The target is a core-binding (CB) domain-containing protein from Xenorhabdus cabanillasii. Its site is largely helical and mixes nonpolar, polar and charged side chains.

Target sequence: MRAAELERNGVSTQNDTEDLTVGDLLHKYLNDPDLGGKAGKTKKYVLNMLLDSDLSKLTLSELSVSHIIEYCKQRRSTGITPSTINHDVSYLTSVLKSAKPIYNIDYVSNPAYEARPLLIQMG

The starting design is an 89-residue minibinder: SSARDEIRRVLESEEVRAKIPDDVREEVMKALEDALAGMSPEAQEGLKQAVRNTAARGGPRAVLKILLLILYMTNARAADLLDAYINNN

Predicted structure:
């Protein structure tokens, strides 16, 4: 009954992925037993901190390099080192990379995609 | 060309030279060279392509944002120096 109700109601609206936020994606990742469920304590802490940040309120289509820069500036203002900021952004990148292959969310034109290769190698 | 060469070309462009003093550009370039030295060859190639693609779409100003992001993750002093010229204009 519950699955049949979701299929009926969801079929007409399940293609509205353009409204998904960074926070929605972070929630999906954190609740996935094979991804967030297996993440270490530090990764979970960082992803929950990102969930509480202004980044999480942006839709995936709105997310830009400038928004990531503003996050970095805010973190730096609290005394966080460049290396720690790099780790924060790298964890965000790993979640963004999971959007297409696992959740079938199209991310081809996301500006953060352009910065992704840099983030992986900076750690 | 290399990632270093592509970054230098942006920092030495007429638009950037008009906005950012020589000494600041030199310090920023040194910090970016240090960041590049810590990158794998794959990361350097990715950065090169990001700089080239961003320059083609949005010019040198758009590239400065990518460089600023790198500096926030690698060199806080250089990040502050570059930020002062990007966001105060």
């Amino acid at each position: 009954m519950r699955a049949a109700e979701l299929e009926r109601n969801g079929v007409s609206t399940q293609n509205d992925t353009e409204d998904l936020t960074v926070g929605d994606l972070l929630h999906k990742y954190l609740n996935d037993p094979d991804l967030g469920g297996k993440a270490g304590k530090t990764k979970k802490y960082v992803l929950n901190m990102l969930l509480d940040s202004d980044l999480s309120k942006l839709t995936l289509s709105e997310l830009s390099v400038s928004h990531i820069i503003e996050y970095c500036k805010q973190r730096r203002s609290t005394g966080i080192t460049p290396s720690t900021i790099n780790h924060d952004v790298s964890y965000l990148t790993s979640v963004l990379k999971s959007a297409k292959p696992i959740y079938n969310i199209d991310y081809v034109s996301n500006p953060a995609y352009e910065a992704r290769p840099l983030l992986i190698q900076m750690g | 060309s290399s990632a270093r060469d592509e970054i230098r070309r942006v920092l030495e462009s007429e638009e950037v030279r008009a906005k950012i003093p020589d000494d600041v550009r030199e310090e920023v370039m040194k910090a970016l060279e240090d960041a590049l030295a810590g990158m794998s060859p794959e990361a350097q190639e990715g950065l090169k392509q990001a700089v080239r693609n961003t320059a083609a779409r949005g010019g040198p100003r758009a590239v400065l944002k990518i460089l600023l992001l790198i500096l926030y993750m690698t060199n806080a002093r250089a990040a502050d120096l570059l930020d002062a010229y990007i966001n105060n204009n």

Every structure and binding outcome here comes from computational prediction rather than measurement. Each variant changes the binder of the best design so far and is compared with that design.

## Variant 1: Lys65Gln

Binder Lys65, in helix 5, hydrogen-bonds to target Ser66. What happens when Lys65Gln puts a neutral amide there?

Prediction: Binding is computed to be about the same, and lysine stays. Gln65 rests against target Ile69 instead. Elsewhere, binder Ile66 gains contact with target Leu118, while a contact with target Met122 and a salt bridge to target Glu114 disappear. The hydrogen bond seems dispensable.

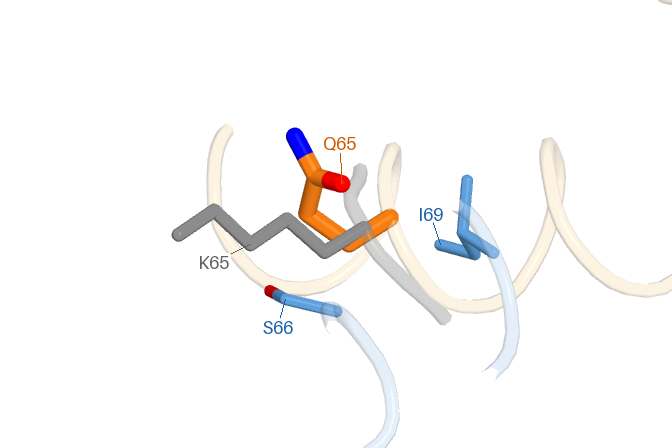
Lys65Gln beside target Ser66 and Ile69, with the old side chain gray, the new one orange and target residues blue. Throughout, dashed lines are the polar contacts of just the one model drawn; the description keeps to bonds found in a majority of the models.

## Variant 2: Ala76Asp and Asp83Leu

In binder helix 6, Ala76 touches target Arg76, and Asp83 lies against target Lys73, forming a salt bridge. What if the acid moves from position 83 to 76, leaving leucine behind?

Prediction: The pair is computed to be highly unfavorable and is dropped. No reliable binding arrangement emerges. Losing the salt bridge or placing a charge at a packing position could each be responsible.

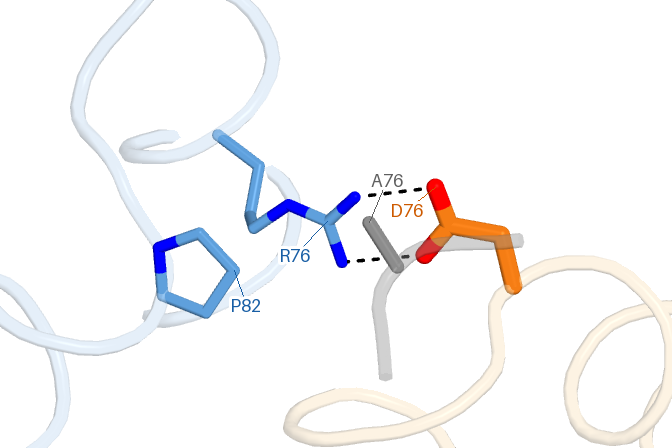
Ala76Asp near target Arg76 and Pro82.

## Variant 3: Leu69Phe

Binder Leu69, in helix 5, nestles among target Val65, Ile68 and Ile69. How does a larger, aromatic side chain fare?

Prediction: Predicted binding is much weaker, so leucine stays. The binder cannot be placed with confidence. This aliphatic patch probably fits branched leucine better than a rigid ring, although both are hydrophobic.

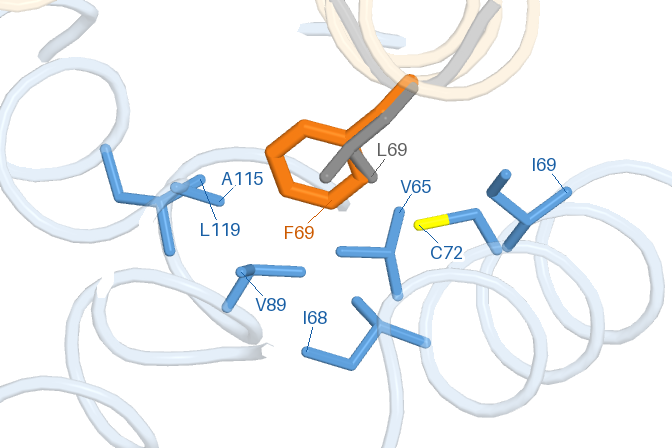
Leu69Phe laid onto the earlier pose, near target Val65, Ile68 and Ile69.

## Variant 4: Ala43Val

Binder Ala43, in helix 4, sits against target Gln121. What do valine's two extra carbons do?

Prediction: Ala43Val is predicted to improve binding and is carried forward. Val43 only grazes target Gln121 and Met122. Binder Ile66 replaces binder Leu47 against target Leu118, while binder Met39 and Arg57 lose their target contacts. The interface may settle differently, but these contacts do not clearly explain the gain.

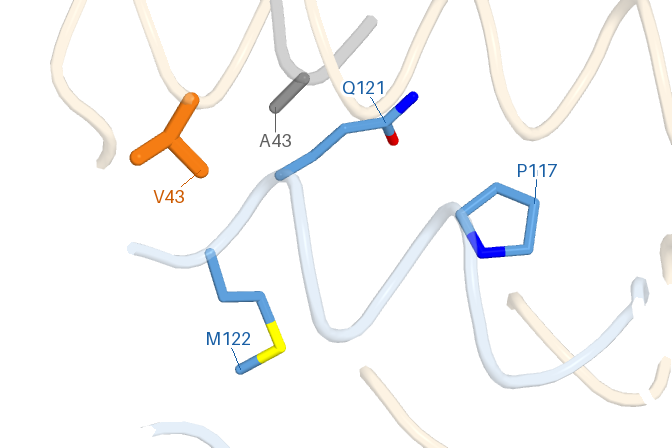
Ala43Val with target Pro117, Gln121 and Met122.

## Variant 5: Gly46Leu and Met73Pro

The backbone of binder Gly46, in helix 4, hydrogen-bonds to target Gln121. Binder Met73, in helix 5, touches target Asn86, Val89 and Met122. What follows from changing both?

Prediction: Together they are predicted to impair binding severely, and neither is kept. The complex has no dependable structure. Proline lacks the backbone NH that a helix uses for hydrogen bonding, and leucine may crowd the space around glycine, so either could be at fault.

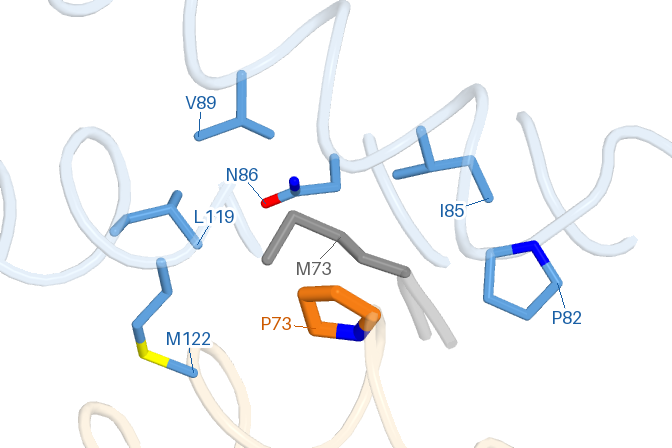
Met73Pro among target Ile85, Asn86, Val89 and Met122.

## Variant 6: Ala62Val

Binder Ala62, in helix 5, has no consistent contact with the target. Does enlarging it matter?

Prediction: Ala62Val is predicted to diminish binding greatly and is discarded. Valine makes no lasting contact either, and binder Asp83 stops packing against target Lys73. That hardly explains so large an effect; perhaps the branched side chain disturbs the binder's own fold.

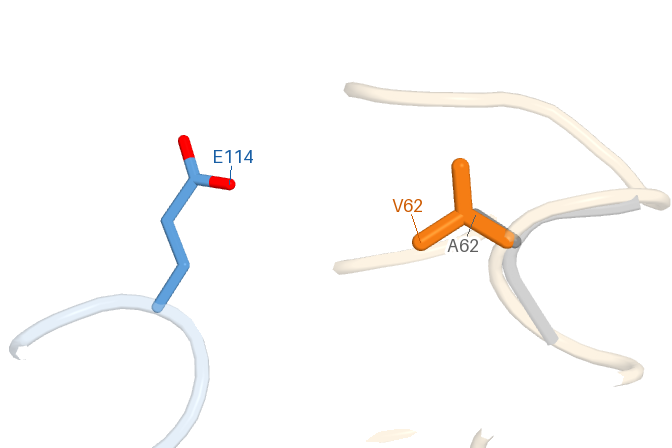
Ala62Val near target Glu114.

## Variant 7: Ala76Phe and Arg77Glu

In binder helix 6, Ala76 touches target Arg76, while binder Arg77 has no regular target partner. What comes of a ring at the first position and a charge reversal at the second?

Prediction: Predicted binding is stronger, and both changes are kept. Phe76 spans target Arg76, Thr81, Pro82 and Ile85, while Glu77 remains unengaged. Binder Val43 gains packing against target Met122, and binder Tyr72 and Asp83 lose some of theirs. The ring plausibly covers surface that alanine cannot reach, though glutamate could also suit this positively charged region.

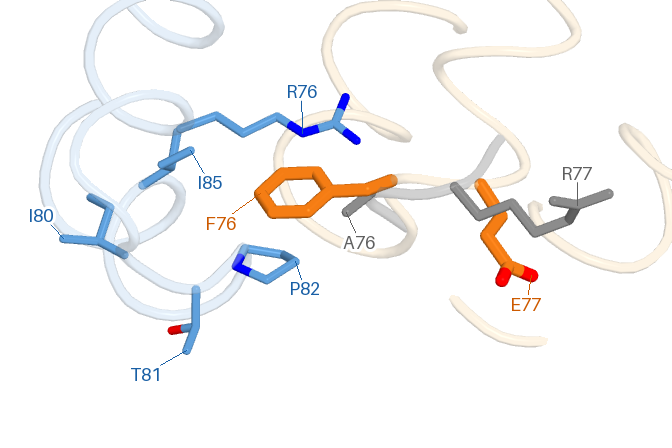
Ala76Phe and Arg77Glu with target Arg76, Thr81, Pro82 and Ile85.

## Variant 8: Asp34Glu and Asn53Leu

Neither binder Asp34, in helix 3, nor Asn53, in helix 4, touches the target consistently. What do a longer acid and a nonpolar leucine bring?

Prediction: The combination is computed to be favorable and joins the best design so far. Leu53 just brushes target Arg116, and Glu34 finds no stable partner. The contacts explain little; both new residues favor helices more than the old ones, which may steady the binder.

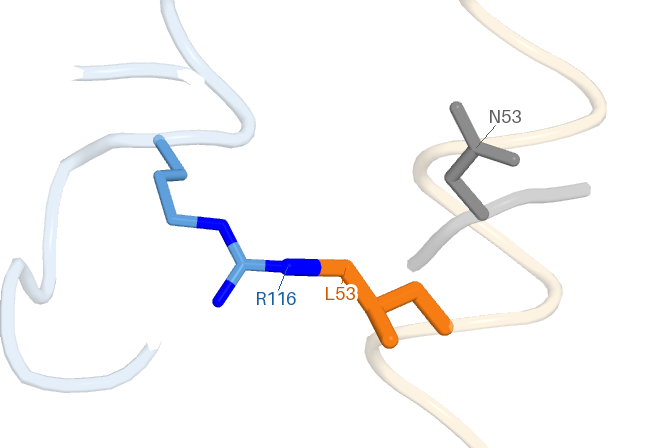
Asn53Leu beside target Arg116.

## Variant 9: Val43Glu and Tyr72Ala

Binder Val43 now rests on target Gln121, and binder Tyr72, in helix 5, lies across target Ile69, Cys72 and Lys73. How does the design respond to charging one and trimming the other?

Prediction: Predicted binding is far weaker, and both changes are dropped. No trustworthy placement is found. Removing the ring probably sacrifices central packing, but the glutamate may contribute too.

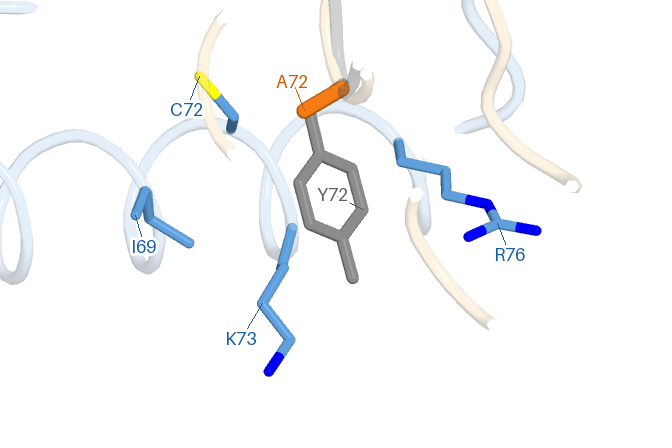
Tyr72Ala laid onto the earlier pose, with target Ile69, Cys72, Lys73 and Arg76.

## Variant 10: Phe76Pro and Asp83Glu

Binder Phe76 covers target Arg76, Thr81, Pro82 and Ile85, and binder Asp83 pairs with target Lys73. What results from proline and a longer acid?

Prediction: These changes are computed to be very unfavorable and are set aside. The bound arrangement is uncertain. Proline removes the aromatic surface and may distort helix 6, while glutamate keeps the charge but could misplace it.

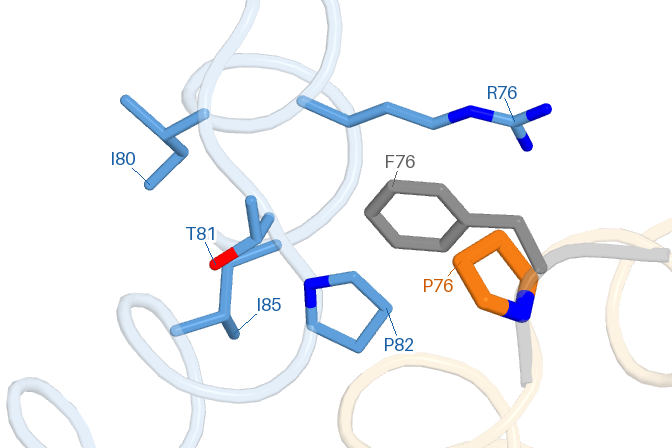
Phe76Pro laid onto the earlier pose, near target Arg76, Pro82 and Ile85.

## Variant 11: Ile66Val and Phe76Trp

Binder Ile66, in helix 5, touches target Pro117, while binder Phe76 occupies the patch around target Pro82. What if the first shrinks and the second grows?

Prediction: The pair is predicted to diminish binding sharply and is not kept. Trp76 retains phenylalanine's partners and adds target Ile80, but Val66 only skims target Val65 and Ala115. Binder Thr54 gains a hydrogen bond to the backbone of target Glu114, and binder Tyr72 loses target Cys72. Either size change may unsettle neighboring packing.

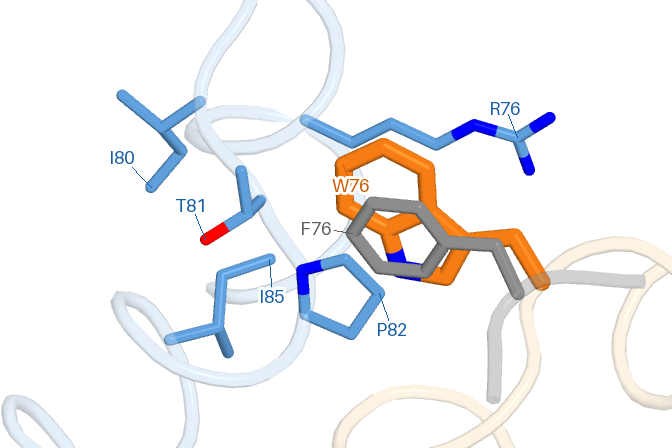
Phe76Trp with target Arg76, Ile80, Thr81, Pro82 and Ile85.

## Variant 12: Thr74Leu

Binder Thr74, in helix 5, makes glancing contact with target Pro82. How does a bigger, nonpolar residue do here?

Prediction: Thr74Leu is predicted to impair binding greatly, so threonine remains. With no reliable complex, there are no new contacts to explain this. Leucine may need more room than is available.

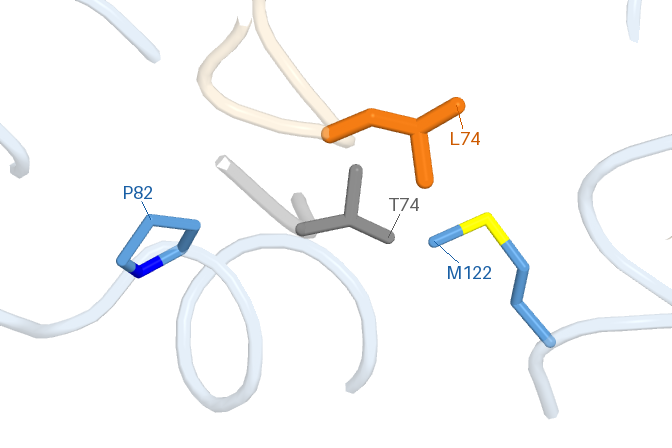
Thr74Leu near target Pro82 and Met122.

## Variant 13: Ala50Leu

Binder Ala50, in helix 4, sits against target Pro117 and Ile120. What does a longer side chain do on this nonpolar surface?

Prediction: Predicted binding is weaker, and alanine is retained. Leu50 meets target Ala115 and Leu118 instead of the former partners. A methyl group probably allows a close fit that leucine cannot reproduce.

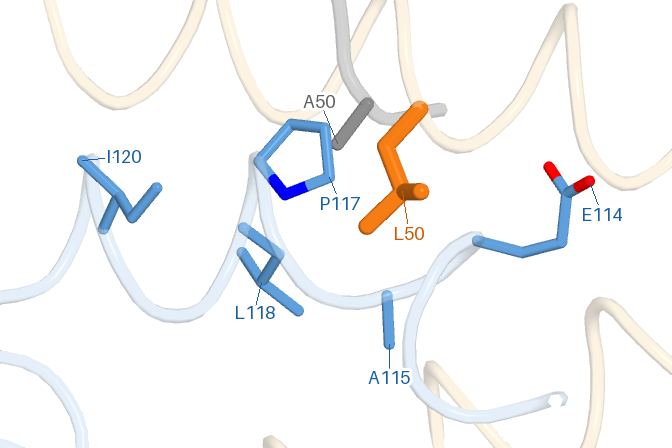
Ala50Leu among target Ala115, Pro117, Leu118 and Ile120.

## Variant 14: Tyr72Trp

Binder Tyr72 contacts target Ile69, Cys72 and Lys73. What happens when one aromatic residue replaces another?

Prediction: The change is computed to be strongly unfavorable, and tyrosine stays. Trp72 keeps target Cys72 and Lys73 and reaches target Arg76, but leaves target Ile69. The larger rings seem to sit differently, giving up useful hydrophobic packing.

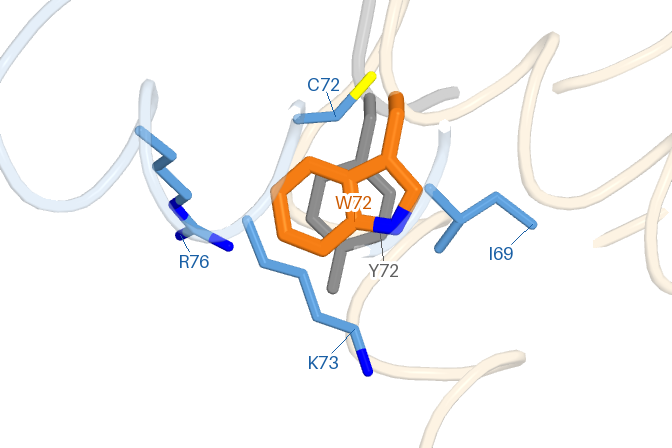
Tyr72Trp with target Ile69, Cys72, Lys73 and Arg76.

## Variant 15: Phe76Pro

Binder Phe76 still lies against target Arg76, Thr81, Pro82 and Ile85. What does proline do here when binder Asp83 is left alone?

Prediction: Alone, Phe76Pro is predicted to impair binding severely and is discarded. The binder again lacks a convincing placement. Proline is thus enough to account for variant 10, probably through lost packing or backbone strain, and the effect of Asp83Glu remains unknown.

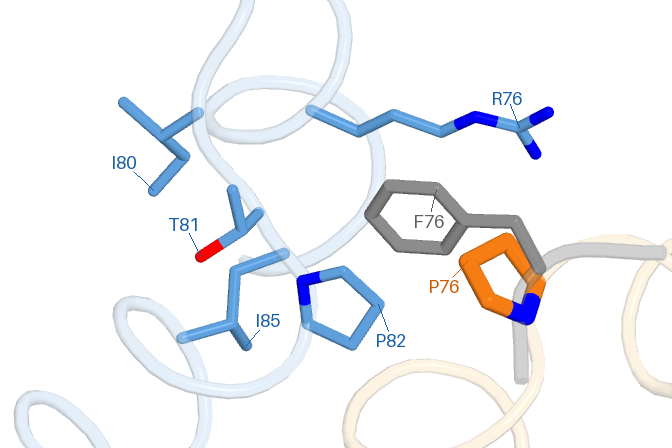
Phe76Pro overlaid on the earlier pose, beside target Arg76, Thr81, Pro82 and Ile85.

## Variant 16: Asp83Asn

Binder Asp83 forms a salt bridge with target Lys73. How does a neutral side chain of nearly the same shape compare?

Prediction: Predicted binding is much weaker, so aspartate stays. Asn83 has no persistent target contact, and the binder shifts position. Since the size hardly changes, the negative charge probably helps hold helix 6 in place.

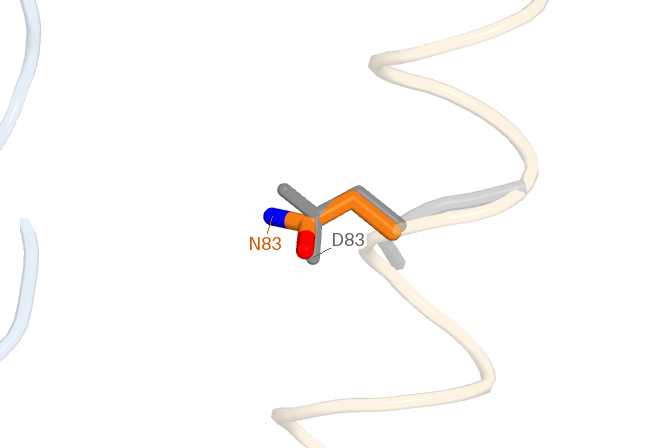
Asp83Asn, with the earlier binder laid onto the variant's pose.

## The resulting design

The best design overall is variant 8, which carries Asp34Glu, Ala43Val, Asn53Leu, Ala76Phe and Arg77Glu. Its predicted binding is far stronger than that of the starting design, and its interface is modelled with confidence.

Final sequence: SSARDEIRRVLESEEVRAKIPDDVREEVMKALEEALAGMSPEVQEGLKQAVRLTAARGGPRAVLKILLLILYMTNFEAADLLDAYINNN

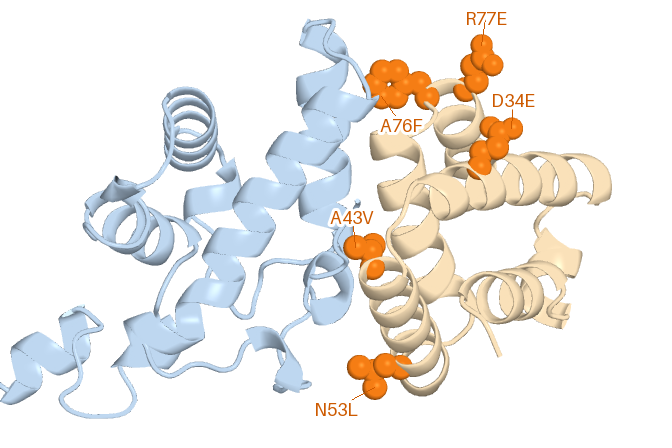
The final complex, with the target pale blue, the binder pale orange and side chains that differ from the start as orange spheres.

## What this target wants

The predictions favor a hydrophobic face on binder helix 5. Leu68 and Leu69 meet the aliphatic patch around target Ile69, binder Tyr72 extends toward target Lys73, and binder Met73 reaches target Ile85, Asn86, Val89 and Met122. On helix 6, they favor phenylalanine at position 76 near target Pro82, introduced together with Glu77. Binder Asp80 and Asp83 pair with target Arg76 and Lys73 respectively, though only the Asp83 charge is tested.

Along target Pro117 to Gln121, the favored design uses the nonpolar binder residues Val43, Ala50 and Ile66. Binder position 65 accepts lysine or glutamine, and Glu34 with Leu53 is favored despite little contact.

The predictions argue against extra bulk at binder positions 50, 62, 69, 72 and 74, proline in the contacting helices, and loss of the negative charge at position 83.